The surface our binder covers is mostly a sheet of strands, lined with hydrophobic side chains and bordered by charged residues and loops. It belongs to a SnoaL-like domain-containing protein from Rhodococcus.

Here is the target: MTSPTAAAAKNAETIRAFADGQNNIDRQAIEALLTEDATFYPGARDALFEGREAFLDALLGWLNNHEDGRFKILTEIYTDDEAVNEWRFVAKTKDGADVDTHGIDYFKLRDGKILSKSSFRKV

And here is the starting design, a minibinder of 93 residues: MEVYNGENGLMILLKKGTPVLILVLNFLNLDEEEKEKVEEPNDELIEWLEENKDYLKGLSEEEQVEEVVEKIEELREEVDIDIEIFVIKKQSQ

Co-folded model of the target and the binder:
């Protein structure tokens, strides 16, 4: 019936590039996709990182605290200013423990860049 | 139906046909005391969803959304906090 809007298509490109950046632990690639005022809600109680640099430091710090980490995207939803990724993250901790988690990231976007990322974990 | 818990509230994912997500954003502007007040209603919603998953599975996508939103509205009246409810879905063809 209808194709996605140009805004939704642009947001899909941004979020897919973000997912690739996470899997490659590519700070510059991720940085290019964030607004200056991007905010990260990582899902831990009372944790909030405001601004692009704090966002990057928190996200990359968390990613680098794992070995062989990989997000597999299971479900994608894109609109003119929002996105949802259902994901599975498989990794090992640096102490060798297995990590296998299932969650959802909810994004708000502005002009094709990420304004906020909120993470939720499967109950 | 799957439920996800996070700092900003609950996400409910329906996977009947087109993926549909019901977003309950109730923590973005909440202070610590307000967050504590929504814990029990959130737990009640999670429990209700699990108890009713077979019933909900038998409904159409639109009916599932209506039932879940109605339940959230009922639980929201139990708290003196303005909680936003968003429904996000992938456009169908």
């Amino acid at each position: 019936m209808t194709s996605p809007t140009a805004a939704a298509a642009k947001n899909a490109e941004t979020i897919r590039a973000f997912a690739d950046g996470q899997n490659n632990i590519d700070r510059q690639a991720i940085e290019a996709l964030l607004t200056e005022d991007a905010t990260f809600y990582p899902g831990a109680r009372d944790a909030l990182f405001e601004g692009r640099e704090a966002f990057l430091d928190a996200l990359l710090g968390w990613l680098n605290n794992h070995e062989d980490g990989r997000f597999k995207i299971l479900t994608e939803i894109y609109t003119d200013d929002e996105a949802v990724n259902e994901w599975r993250f498989v990794a090992k901790t640096k102490d060798g423990a297995d990590v296998d988690t299932h969650g959802i990231d909810y994004f708000k976007l502005r002009d094709g860049k990420i304004l906020s990322k909120s993470s939720f974990r499967k109950v | 139906m799957e439920v996800y818990n996070g700092e900003n509230g609950l996400m409910i994912l329906l996977k009947k046909g087109t993926p549909v997500l019901i977003l309950v954003l109730n923590f973005l502007n909440l202070d610590e005391e307000e967050k504590e007040k929504v814990e029990e209603p959130n737990d009640e919603l999670i429990e209700w969803l699990e108890e009713n998953k077979d019933y909900l599975k038998g409904l159409s996508e639109e009916e599932q959304v209506e039932e879940v939103v109605e339940k959230i509205e009922e639980l929201r009246e139990e708290v003196d906090i303005d909680i936003e409810i968003f429904v996000i879905k992938k456009q169908s063809q």

All the structures and effects on binding that follow come from prediction, not from experiments at the bench. Each design is built on the best design so far and compared with it.

We begin with G6V+M11I+I46L, which is predicted to destabilize the complex. The valine packs against the target's F120, which glycine only grazed. But binder position 11 loses the target's Y106, and position 46 lets go of its V123. The binder's V3 also loses its backbone hydrogen bond to V123. Any of these substitutions could be responsible.

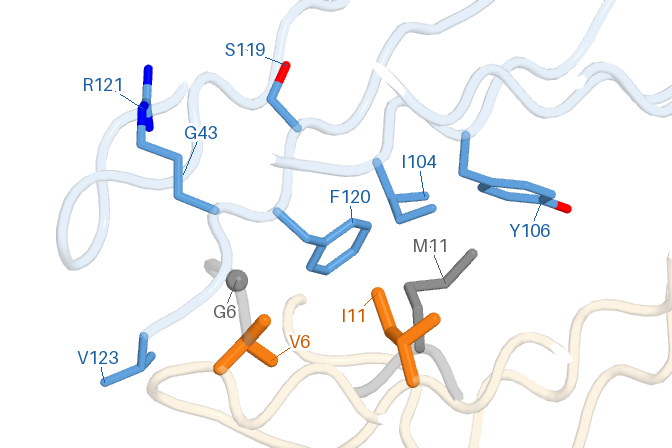
M11I and G6V near the target's I104, Y106 and F120, with old side chains gray, new ones orange and target residues blue. The close-ups each come from a single predicted structure, whose polar contacts are dashed; the text counts only contacts that most of the models share.

V20I, in the binder's third strand, is expected to hurt. Neither side chain makes a lasting contact with the target, so the interface offers no explanation.

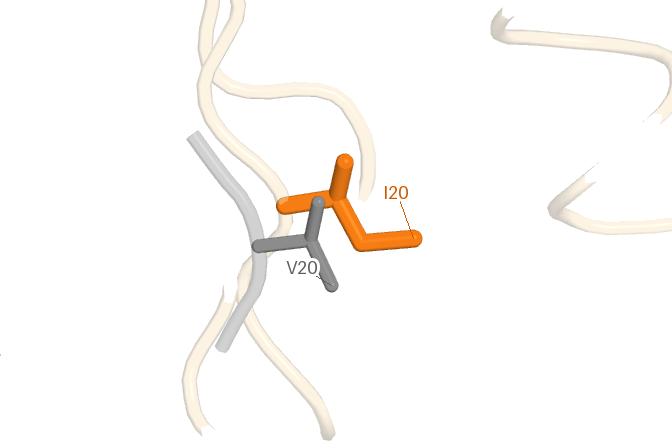
V20I, with no target residue near enough to draw.

With Y4Q, the predicted destabilization is large. The tyrosine, in the binder's first strand, lies against the target's H102, G103, I104, F120, R121 and K122, and hydrogen bonds to E86 and H102. With glutamine, the binder can no longer be placed reliably. A flexible amide probably cannot replace the broad face of a ring.

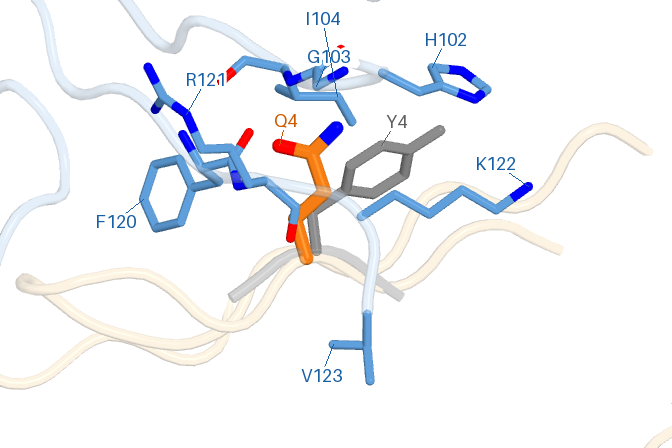
Y4Q laid onto the earlier pose, among the target's H102, I104, F120 and K122.

Next is V3L+N8I+K90V, expected to hurt badly. Beforehand, the binder's V3 pairs backbones with the target's V123, its N8 touches Y41 and F120 and hydrogen bonds to S118, and its K90 just brushes E76 and I77. Afterwards there is no trustworthy arrangement to inspect, and we cannot assign the blame.

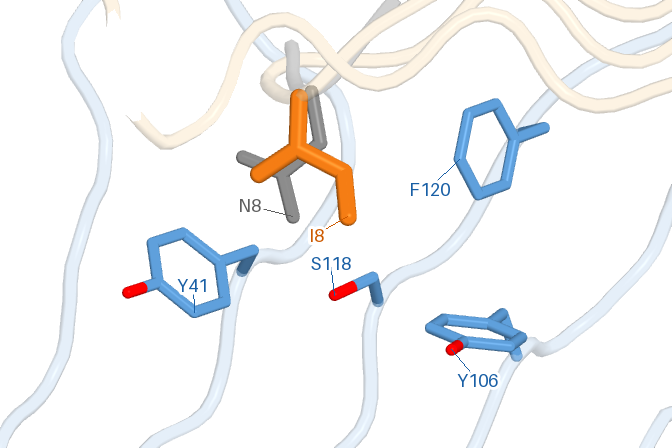
N8I beside the target's Y41, Y106, S118 and F120.

Now take L21F, which is predicted to stabilize the complex. From the binder's third strand, leucine reaches only the target's V84, whereas phenylalanine also covers T75, I77 and I104. The larger ring seems to fill out this mostly hydrophobic patch, outweighing the hydrogen bonds lost from the binder's Y4 to E86 and from its N8 to S118. We carry F21 forward.

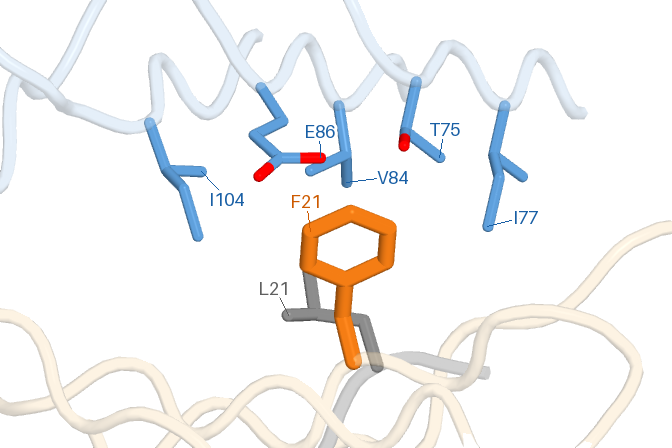
L21F with the target's T75, I77, V84 and I104.

For N8F+P19F+F21Y, the prediction is a strongly destabilized complex. The binder's N8 was only skimming the target, its P19 rested on T75, and its F21 filled the patch we just saw. The new design has no dependable placement. Crowding is possible, as is a poorly accommodated hydroxyl, but neither is tested alone.

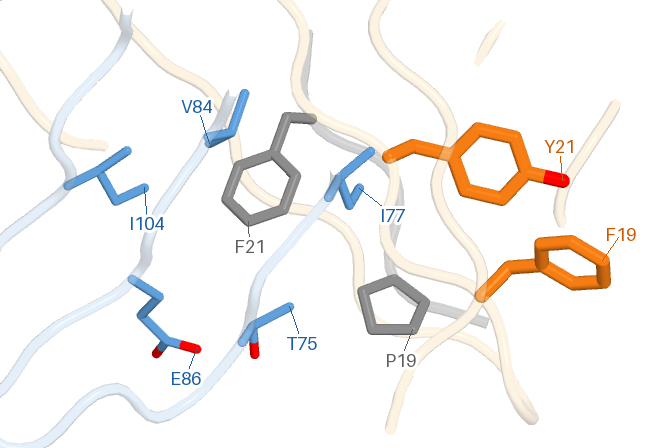
F21Y and P19F laid onto the earlier pose, near the target's T75, I77 and V84.

I88G is expected to hurt a great deal. Isoleucine, in the binder's fourth strand, packs against the target's I77, V84 and Y106, and glycine keeps none of this. Removing the side chain probably leaves a hydrophobic gap and may also loosen the strand.

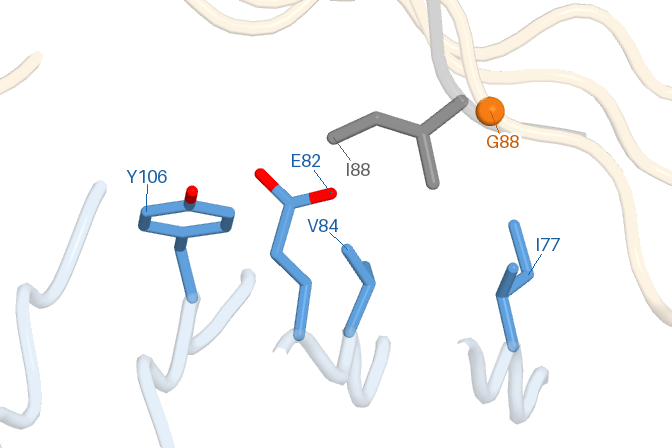
I88G with the target's I77, E82, V84 and Y106.

Then comes Y4F+G6N+L28E, which is expected to help. The binder's F4 keeps the ring's packing while giving up the hydrogen bond to the target's H102, so the hydroxyl appears dispensable. Its N6 settles against Y41, G43 and F120 and hydrogen bonds to the backbone of S119. Nearby, the binder's E7 gains a salt bridge with the target's R45, while position 28 stays off the interface. N6 is a plausible contributor, but the credit belongs to the group, and all three go forward.

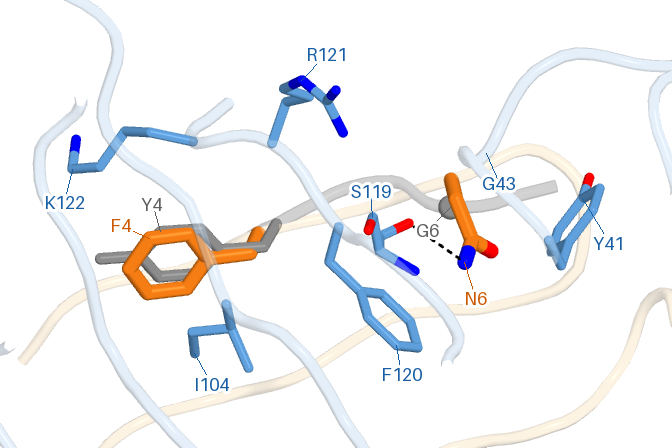
Y4F and G6N with the target's Y41, G43, I104, S119 and F120.

N5A, in the same strand, is predicted to stabilize the complex. Alanine keeps the backbone hydrogen bond to the target's R121 and drops asparagine's contact with V123. Elsewhere the binder's P19 gains I77, and salt bridges to the target's R45 and E86 disappear. These contacts do not clearly explain the gain, though they suggest that the backbone is what matters here. This becomes the best design so far.

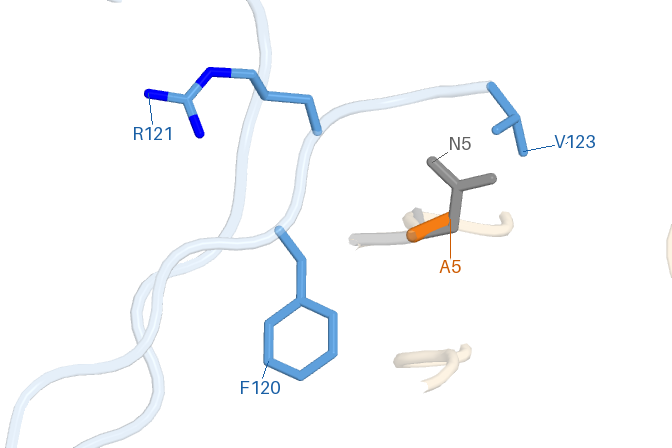
N5A beside the target's F120, R121 and V123.

Back in the third strand, V24L is expected to hurt. The position has no stable target contact with either residue. Leucine may suit the binder's own sheet less well, but that is a guess.

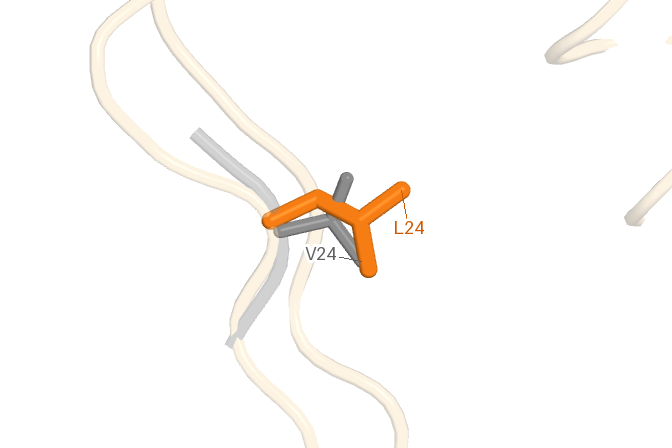
V24L, with no target residue in drawing range.

What about E39R? It is predicted to destabilize the complex. The glutamate, on the binder's first helix, makes no regular contact, but arginine brings a positive charge close to the target's R45. Repulsion is a reasonable reading.

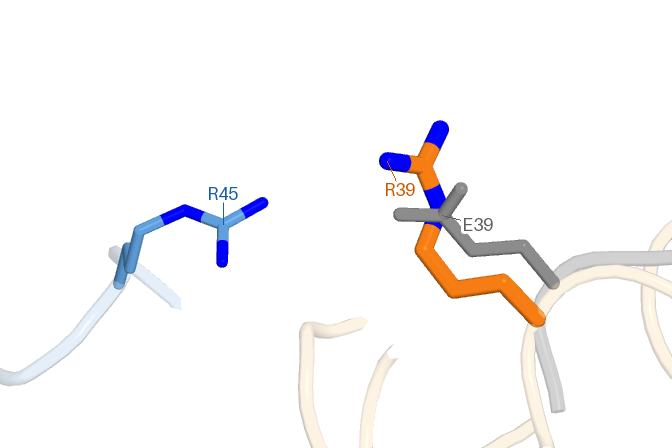
E39R near the target's R45, with the old binder laid onto the new pose.

We return to position 88 with I88Y, and the expected harm is large. Tyrosine keeps the target's V84, reaches I77 and hydrogen bonds to E82, but it loses Y106, as does the binder's M11. Taken with glycine, this suggests that the site needs a hydrophobic side chain of moderate size, and that a new hydrogen bond cannot make up for a poor fit.

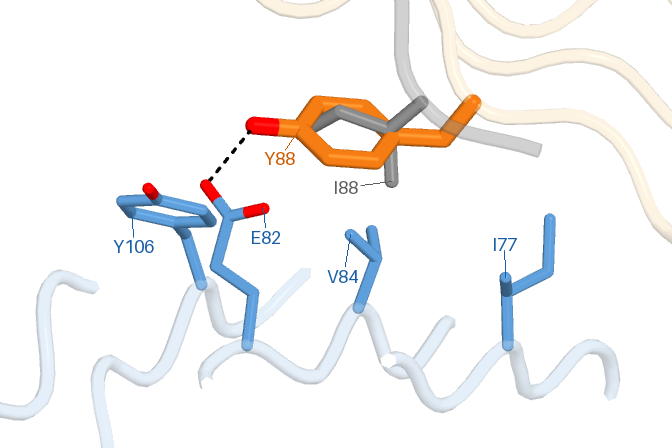
I88Y among the target's I77, E82, V84 and Y106.

Shortening an acid in the first strand, E2D, is predicted to destabilize the complex. Both side chains touch the target's K122 and sit near its negative E86. Aspartate even adds a salt bridge with K122, so the local contacts do not account for the result.

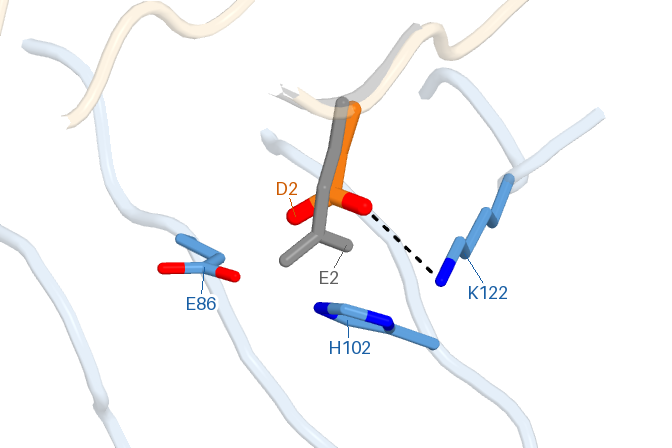
E2D with the target's E86, H102 and K122.

The combination V3I+M11I+L13K is expected to hurt. Binder position 3 keeps its hold on the target's V123, and the new lysine forms a salt bridge with E86. But isoleucine at 11 again misses Y106, and the binder's L23 loses F120. Methionine's longer reach may matter, although M11I is never tested by itself.

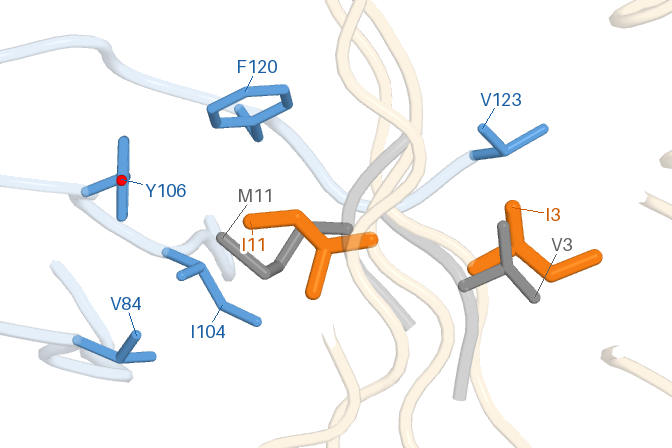
M11I and V3I with the target's I104, Y106, F120 and V123.

A charge reversal in the binder's fourth strand, E84K, is predicted to destabilize the complex. Neither residue engages the target. Elsewhere, the binder's K35 ends up near the target's R45 and its V3 stops packing on V123, so any effect is probably indirect.

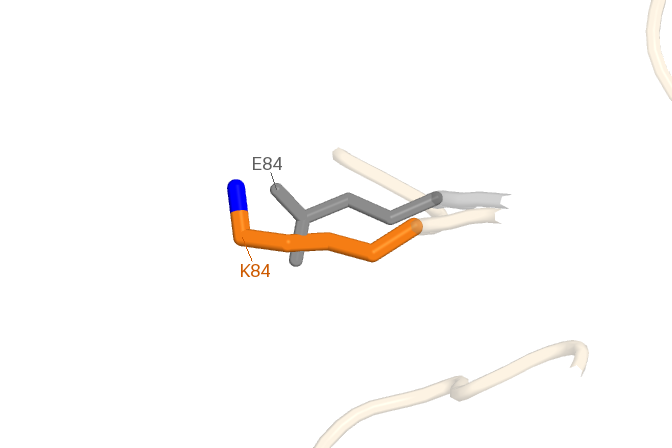
E84K, with no target residue close enough to show.

The same reversal on the first helix, E50K, is also expected to hurt. This position stays off the interface too. The binder's P19 slips from the target's I77, as in several other designs, but the contacts give no clear cause.

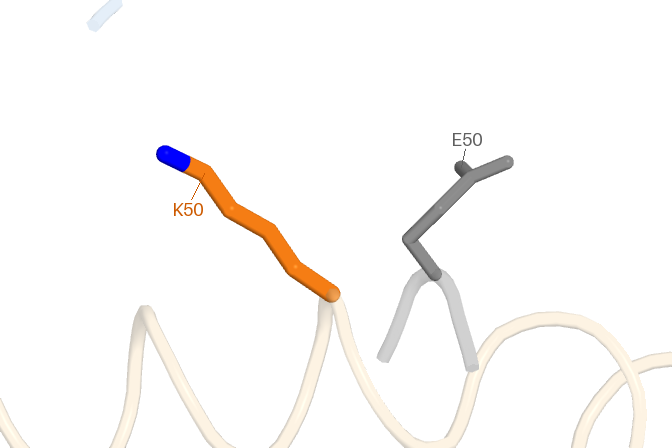
E50K, with no target residue nearby to draw.

G9L, in the binder's second strand, is predicted to destabilize the complex severely. Leucine packs against the target's F120, which glycine hardly reached, yet the binder's N6 and N8 both lose Y41 and its V3 loses packing on V123. The added bulk may displace these neighbors, or the backbone may need glycine's flexibility.

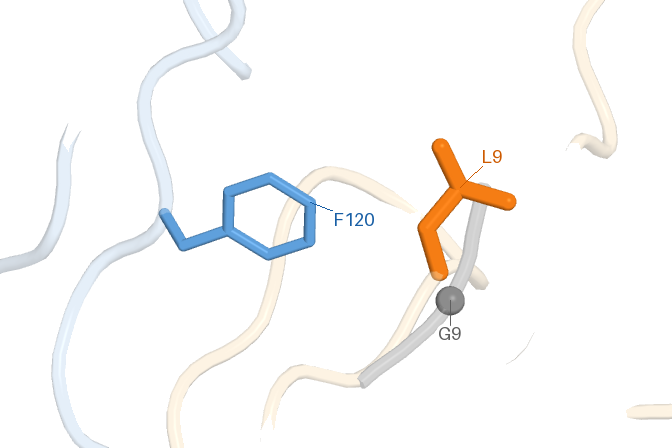
G9L beside the target's F120.

That leaves Y4F+N5A+G6N+L21F+L28E as the best design overall. It is predicted to form a far more stable complex than the start, with a confidently modelled interface.

Its sequence is: MEVFANENGLMILLKKGTPVFILVLNFENLDEEEKEKVEEPNDELIEWLEENKDYLKGLSEEEQVEEVVEKIEELREEVDIDIEIFVIKKQSQ

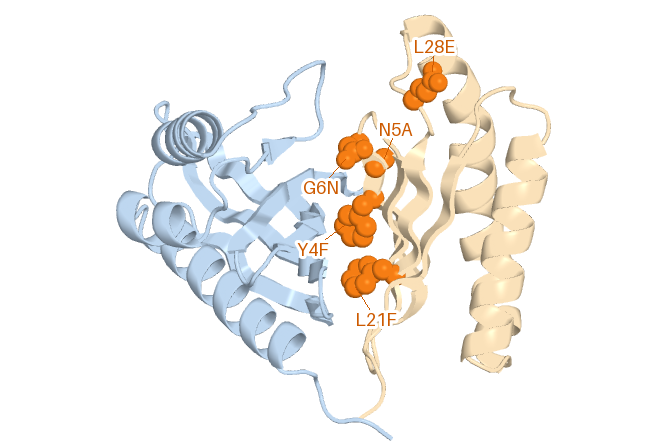
The whole final complex, with the target pale blue, the binder pale orange and the side chains that differ from the start as orange spheres.

So what does this target want from a binder? The predictions favor a strand that pairs with the target's R121 and V123 through the backbone of binder positions 5 and 3, with alanine sufficient at 5. Between them, position 4 needs an aromatic ring against the target's H102, I104 and F120. Asparagine at 6 fits beside the backbone of S119, though its benefit is never isolated.

Across the sheet, they favor phenylalanine at binder position 21 over the target's T75, I77, V84 and I104, isoleucine at 88 against V84 and Y106, and probably methionine at 11 spanning I104, Y106 and F120.

They argue against glutamine at 4, leucine in place of glycine at 9, a much smaller or larger residue at 88, and positive charge near the target's R45. And an extra salt bridge or hydrogen bond is no guarantee of stronger predicted binding: on this surface, well-fitted hydrophobic packing appears to count for more.